# Substitutions in a minibinder against the acetylase RimI

The target was the ribosomal protein S18 acetylase RimI from Bacteroidota, possibly a single domain of it: MKIRAYQSTDQAAVMELLRLNTPTYFAPEESQDLRYYLDNEREYYFVVEENGTVVGCGGFNCADCPPDTAKISWDIFHPDSQGKGLGTALLKYRLEQLQAMGICNVVVRTSQLVYCFYEKLGFKLVYQQPNYWAEGFDLYQMLLILEQTPFDTH

The starting design was a 66-residue minibinder: MTEKEKKLEKLAKEGKIDVPLTVAKVKARYPEYSDEEARDLVERSYAFIKFELKKLGLPVEEVFKQ

Backbone model:
């Protein structure tokens, strides 16, 4: 398993990951939102490869957040690759980078269908809004507080 | 403005943003939290939501008075 930076040539593979998770975990209209994100809002985005095949993706954004805060963005995994710890590996990879950047607050916006994954990794549910993404797809907004390691404690 | 931001704006204008998190709700969901830990979580959560509403030019005080 390999984590690498997203390249624009990965867009078709990432859109396919979303299609494979729709309508089970994402509403159909979210494909336009993901395409817009990849073209216009992407900051730090990554893909997960297994045997040369893109099987997962996810990133983070800082620009639309308070100064010490980042948002986890567009985590999507191939249905056949779930339960293999790939989501955990990609999240930990990003949390290490965010901690090194001095980020204290990590926000994720997910749904009632997926939030348990983040909760097991220490995120706390802090806000809910019914039917936010679409009919039957609620917003579950979660927060992880990152502990900062003083630079001279070693 | 993204479709997600449009949805937030609509909910705010209609007065349909759900009741914000409270210390009591945090402790009910996460009973291991002390009062101080719960208060900290609530304050950080509101700061983020307030930031988003201000970025969109939405009426922060009206949203949280409900």

The site centred on the target's strand residues K124 to Q129, with V107, R109 and L143 nearby and the loops carrying D64 to P66 and Y132 to W133 on its flanks. The binder's third helix lay across the strands, its second helix and the following loop met L125 and E119, and its first helix reached Y132.

Every structure and binding outcome here was computed rather than measured. Each trial was made on, and compared with, the best design so far, called the parent sequence.

## Trial 1

L41->V and F51->M changed the third helix, where L41 touched target K124, V126 and L143, and F51 lay against target D64, C65 and P66. Predicted affinity fell. V41 no longer reached K124, and M51 lost D64. Both smaller side chains covered less surface, so either could have been responsible.

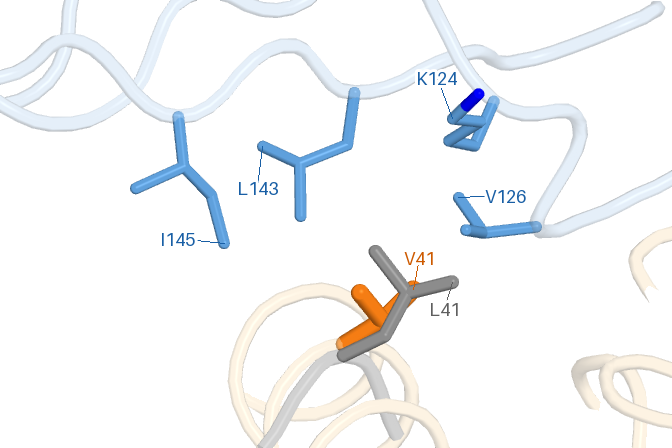
L41->V beside target K124, V126, L143 and I145, with the old side chain gray, the new one orange and the target's residues blue. Each close-up shows one of several predicted models, with close polar atoms joined by dashes; the text goes by what most predictions agree on, which may be fewer bonds.

## Trial 2

Y30->R and R44->L replaced two hydrogen-bonding residues. Y30, in the loop after the second helix, bonded to target E119 and the L125 backbone. R44, in the third helix, bonded to target N105 and rested on L143 and I145. Predicted binding was greatly reduced, and the model could not place the binder reliably. Losing polar anchors at two separate points may have been too much.

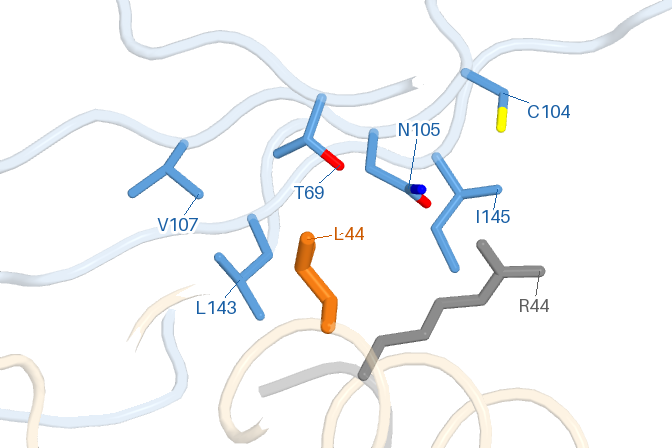
R44->L with target N105, V107, L143 and I145.

## Trial 3

F51->W enlarged the ring lying on the target's D64 to P66 loop. Predicted binding was essentially unchanged, and the parent sequence stayed. Tryptophan touched the same three residues, suggesting that the loop had room for a larger ring but nothing more to offer it.

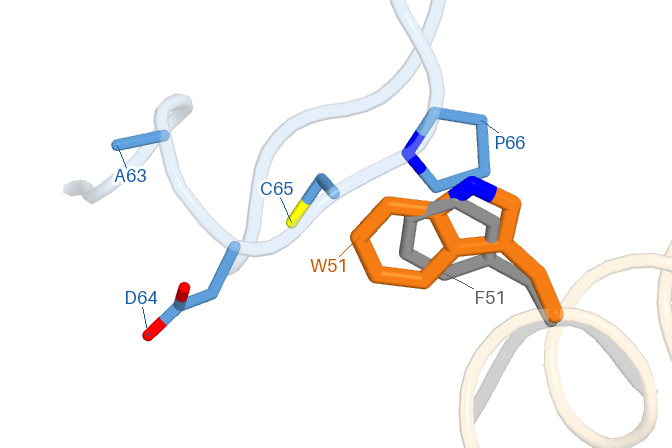
F51->W against target D64, C65 and P66.

## Trial 4

F51->R put a positive charge in place of that ring, next to target D64. The predicted effect was negative. Arginine still touched the loop and hydrogen-bonded to the D64 backbone, but binder F48 lost target C65. A flat aromatic face probably suited this cysteine and proline surface better than a flexible chain.

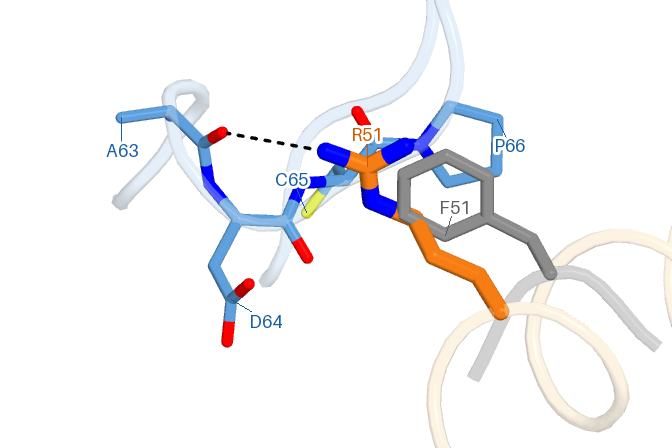
F51->R against target D64, C65 and P66.

## Trial 5

T22->N altered a second-helix residue with no consistent target contact, and S45->T a third-helix residue touching target V126. Predicted affinity rose sharply, and this became the parent sequence. N22 only grazed V126 and Y127, while T45 stayed on V126. In the first helix, K4 traded target Y132 and W133 for salt bridges with target E41 and D64. Threonine's extra methyl may have fitted the hydrophobic strand surface better, although this trial did not separate the substitutions.

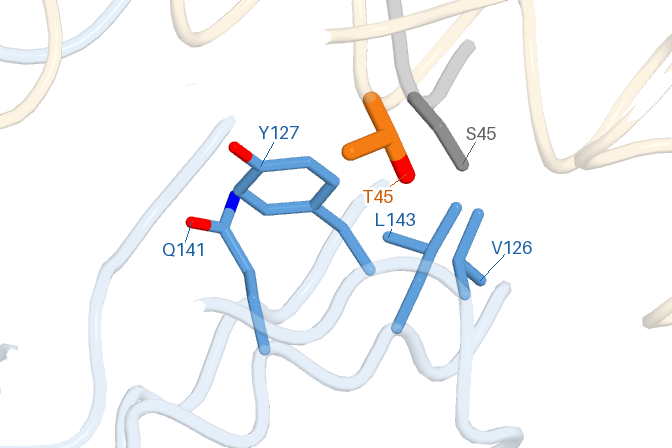
S45->T among target V126, Y127, Q141 and L143.

## Trial 6

K25->I replaced a second-helix lysine that made no lasting contact with the target. Predicted binding was reduced. Isoleucine made none either, though binder K4 lost both of its new salt bridges. The local contacts did not explain the result.

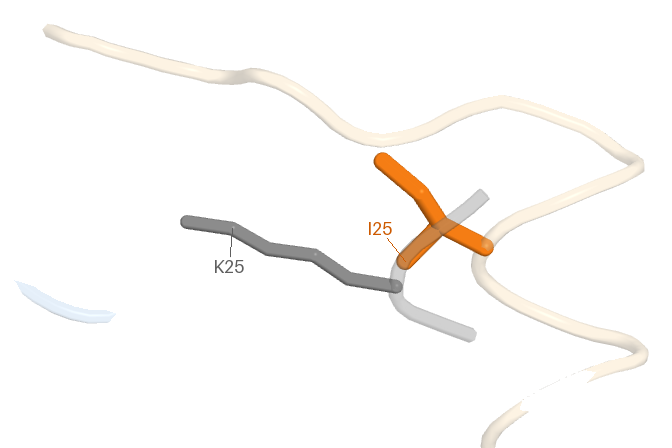
K25->I, with no target residue close enough to draw.

## Trial 7

Y46->I and A47->E in the third helix were combined with F64->R and K65->S in the binder's tail. None of the original residues regularly touched the target. The predicted effect was positive, and all four substitutions were carried forward. The new residues also stayed clear of the target, so any benefit was presumably indirect and could not be assigned to one of them.

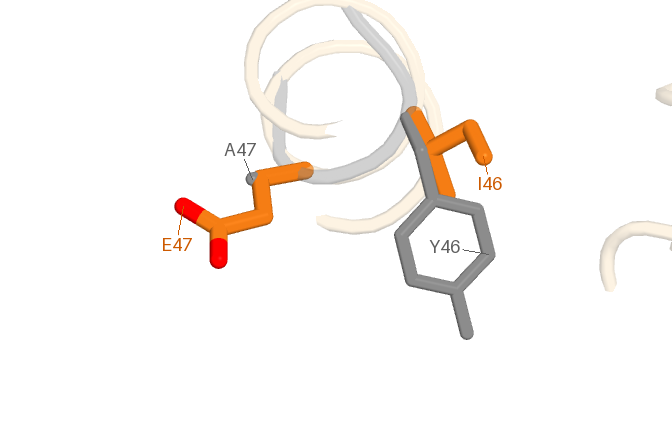
Y46->I and A47->E, with no target residue within drawing range.

## Trial 8

E3->R, L11->K, L41->R and R44->E all changed charges. In the first helix, E3 sat near the like charge of target D33, and L11 touched target Y127 and Y132. L41 contacted target K124, L143 and I145, and R44 held N105. Predicted affinity fell steeply, and no dependable bound arrangement emerged. Charging two leucine positions and reversing R44 plausibly outweighed any relief near D33.

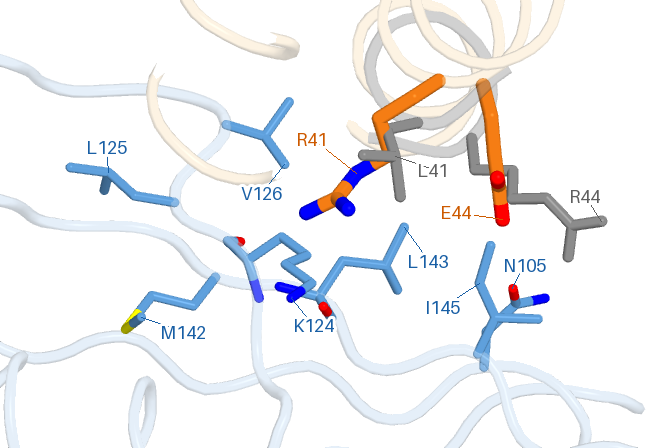
L41->R and R44->E, laid onto the earlier design's pose, with target N105, K124, V126, L143 and I145.

## Trial 9

N22->A trimmed the asparagine that brushed target V126 and Y127. Predicted affinity held about level, and N22 was retained. Alanine kept only a faint contact with V126. The amide therefore seemed dispensable, which pointed to T45 as the likelier source of the gain in trial 5.

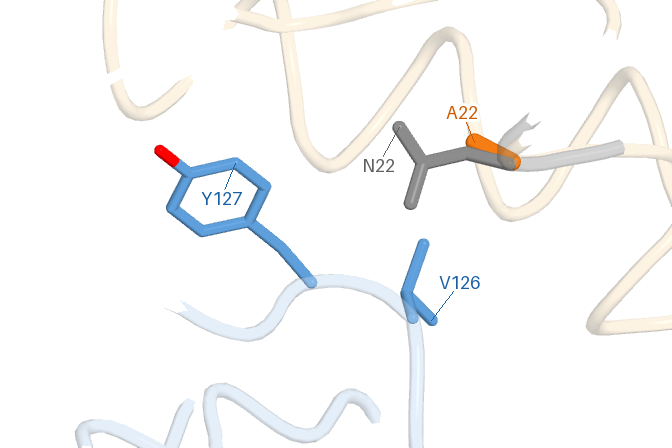
N22->A near target V126 and Y127.

## Trial 10

L8->W enlarged a first-helix residue that lightly touched target R109 and Y132. The predicted effect was strongly negative. Tryptophan made fuller contact with both and added Y127, but binder K10 lost its hydrogen bonds to target Q129 and N131 and its contact with Y132. The bulky ring probably shifted the helix, costing more than it gained.

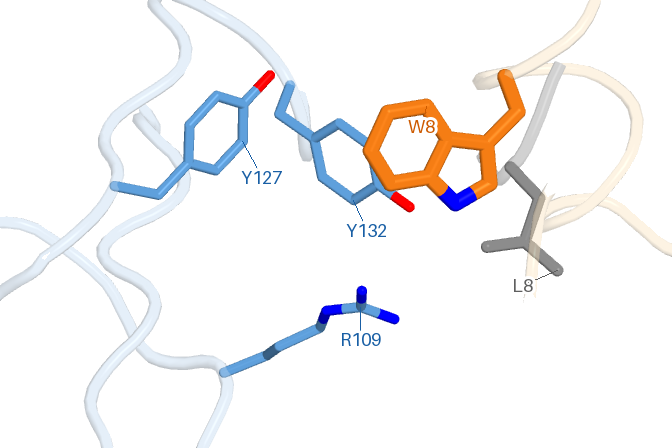
L8->W among target R109, Y127 and Y132.

## Trial 11

K7->Y, K10->I, R29->L and T45->I spanned all three helices. K7 lay against target Y132 and W133, K10 hydrogen-bonded along Q129 to Y132, R29 formed a salt bridge with E119, and T45 touched V126. Predicted affinity fell. Y7 spread onto target R109, Y127 and L139, and I45 reached Q141 and L143, but K10's hydrogen bonds and R29's salt bridge were gone. The added hydrophobic contact apparently did not make up for them.

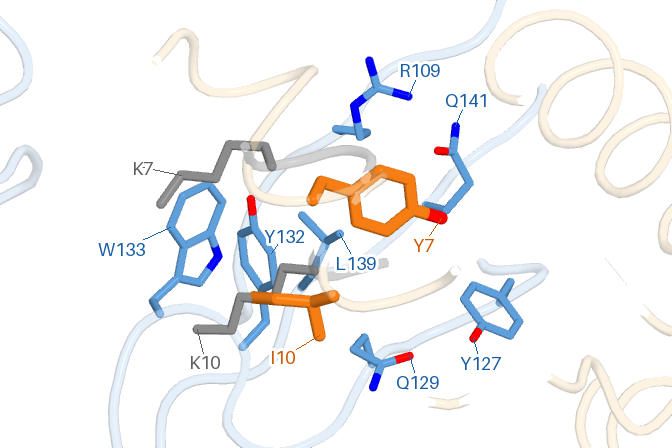
K7->Y and K10->I with target R109, Y127, Q129, Y132, W133 and L139.

## Trial 12

Y30->F and Y33->E changed the two loop tyrosines resting on target K124, of which Y30 also hydrogen-bonded to target E119 and the L125 backbone. Predicted binding was much reduced. F30 stayed against E119 and K124 but, lacking a hydroxyl, made neither bond, while E33 formed a salt bridge with K124. That charge pair seemed a poor exchange for the hydroxyl and the second ring.

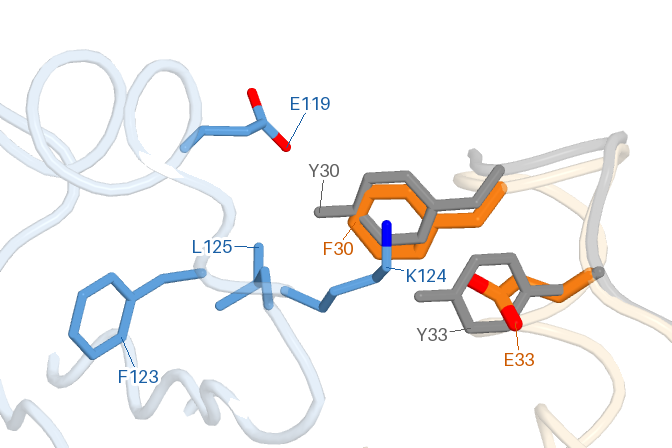
Y30->F and Y33->E beside target E119, F123, K124 and L125.

## Trial 13

K16->Y altered a loop residue whose backbone hydrogen-bonded to target Y127, and R44->A shortened the arginine spanning target N105, L143 and I145. Predicted affinity dropped heavily. Y16 leaned on Y127 without the hydrogen bond, and A44 scarcely reached N105 and L143. Losing arginine's polar tip and long aliphatic stem was a likely cause, though Y16 may have contributed.

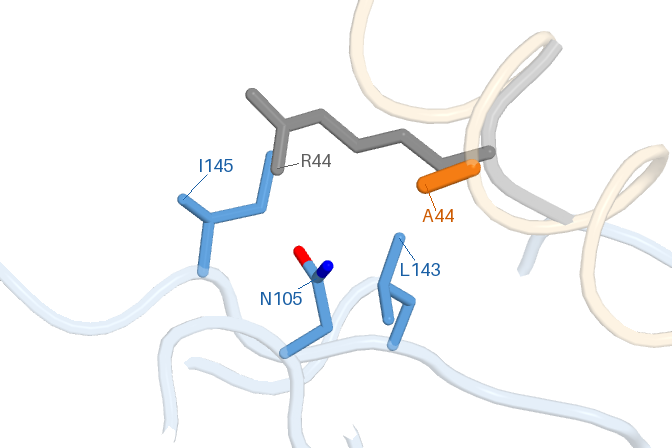
R44->A facing target N105, L143 and I145.

## Trial 14

K7->E reversed the charge of the first-helix lysine lying on target Y132 and W133. The predicted effect was negative. Glutamate kept W133 but lost Y132, including the hydrogen bond from its own backbone, and sat close to target D33. Repulsion from that aspartate probably disturbed the fit.

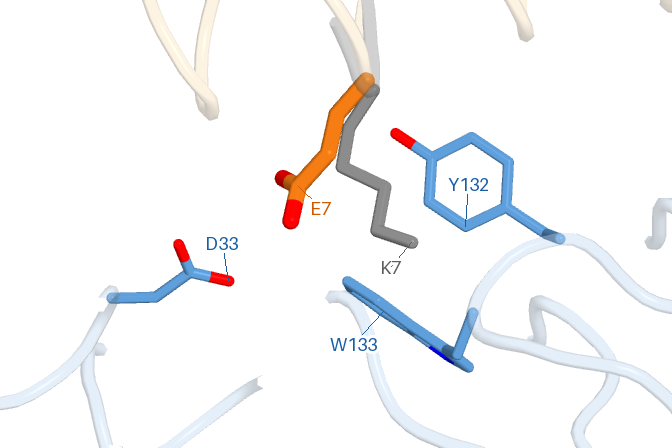
K7->E near target D33, Y132 and W133.

## Trial 15

V60->I added one carbon to a tail residue with no persistent target contact. Predicted binding was improved, and the variant became the parent sequence. I60 also stayed off the target, so the contacts gave no explanation. Better packing within the binder was one possibility.

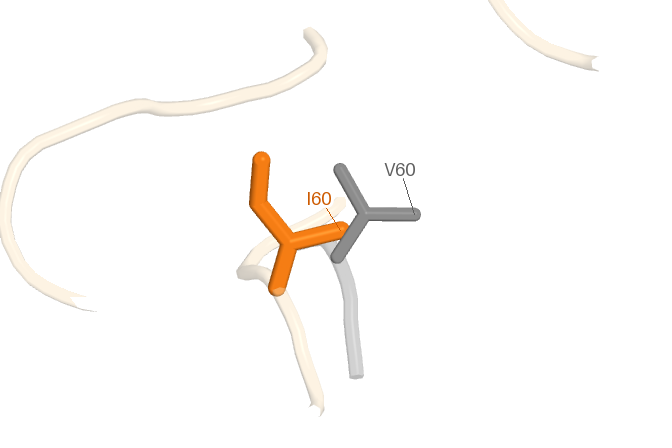
V60->I, too far from the target for any of its residues to be drawn.

## Trial 16

L11->R charged the first-helix leucine set against target Y127 and Y132. Predicted affinity fell. Arginine hydrogen-bonded to target Q141 and touched Q129, but left Y127 and approached the positive charge of R109. A neutral hydrophobic side chain seemed better suited to these tyrosines.

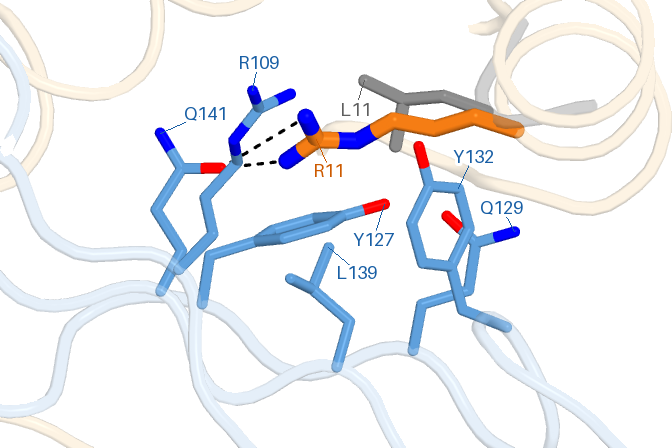
L11->R among target R109, Y127, Q129, Y132 and Q141.

## Trial 17

E3->W, R44->V, T45->A and K55->M were made together. E3 lay by target D33, R44 bonded to N105, T45 touched V126 and Q141, and K55, in the third helix, paired with target D64. The result was a large reduction in predicted binding. W3 removed the like-charge contact, and A45 hydrogen-bonded to Q141 through its backbone. However, V44 lost the N105 bond and the I145 contact, and M55 touched D64 without a salt bridge. Those losses, perhaps with the smaller residue at 45, probably dominated.

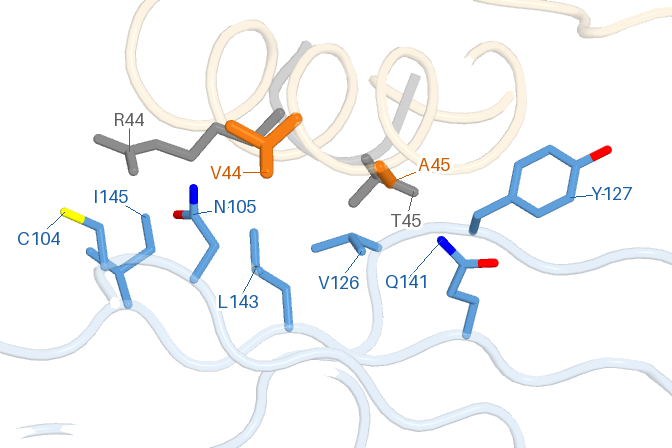
R44->V and T45->A with target N105, V126, Q141, L143 and I145.

## Trial 18

L41->I and I49->N changed two hydrophobic residues of the third helix. L41 touched target K124, L143 and I145, and I49 touched target Y127 and Q141. The predicted effect was negative. I41 exchanged I145 for V126, while N49 hydrogen-bonded to target R109 and Q141 but lost Y127, as did binder L11. Uncovering that tyrosine may have cost more than the new bonds returned, although I41 could have shared the responsibility.

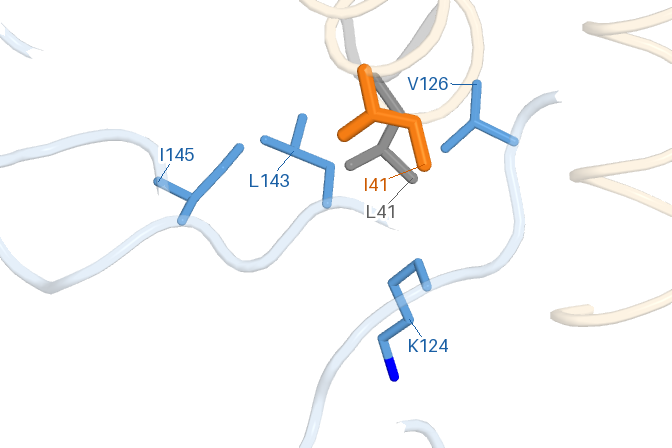
L41->I beside target K124, V126, L143 and I145.

## The resulting design

The best design came from trial 15 and carried T22->N, S45->T, Y46->I, A47->E, V60->I, F64->R and K65->S. Its predicted binding was far better than that of the starting design, and its interface was modelled with confidence.

Its sequence was: MTEKEKKLEKLAKEGKIDVPLNVAKVKARYPEYSDEEARDLVERTIEFIKFELKKLGLPIEEVRSQ

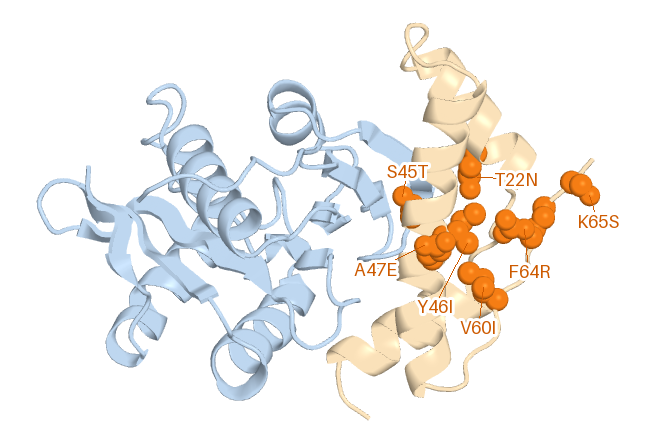
The whole final complex, with the target pale blue, the binder pale orange and the side chains that differ from the start as orange spheres.

## What the target wants from a binder

The predictions favored a largely hydrophobic third helix across the target's strands, with L41 on target L143 and I145, T45 on V126, I49 on Y127, and F48 on the patch around P66 and V107. F48 was never varied, so its importance was inferred from contacts alone. Position 51 preferred an aromatic ring, either phenylalanine or tryptophan, and position 11 preferred leucine to a positive charge.

Around this core, the predictions favored specific polar partners: R44 for target N105, the Y30 hydroxyl for E119 and the L125 backbone, R29 for E119, K10 for the N131 backbone, and K55 for target D64. Every variant that replaced R44 or Y30 was predicted to bind far more weakly, though all of these carried other substitutions too.

The changes to avoid were a bulky ring at position 8, an acid at position 7 near target D33, and an arginine at position 11 near target R109. A new hydrogen bond or extra packing did not reliably improve predicted binding when an existing contact was given up for it. Positions off the interface were also worth varying, since they moved predicted affinity in both directions.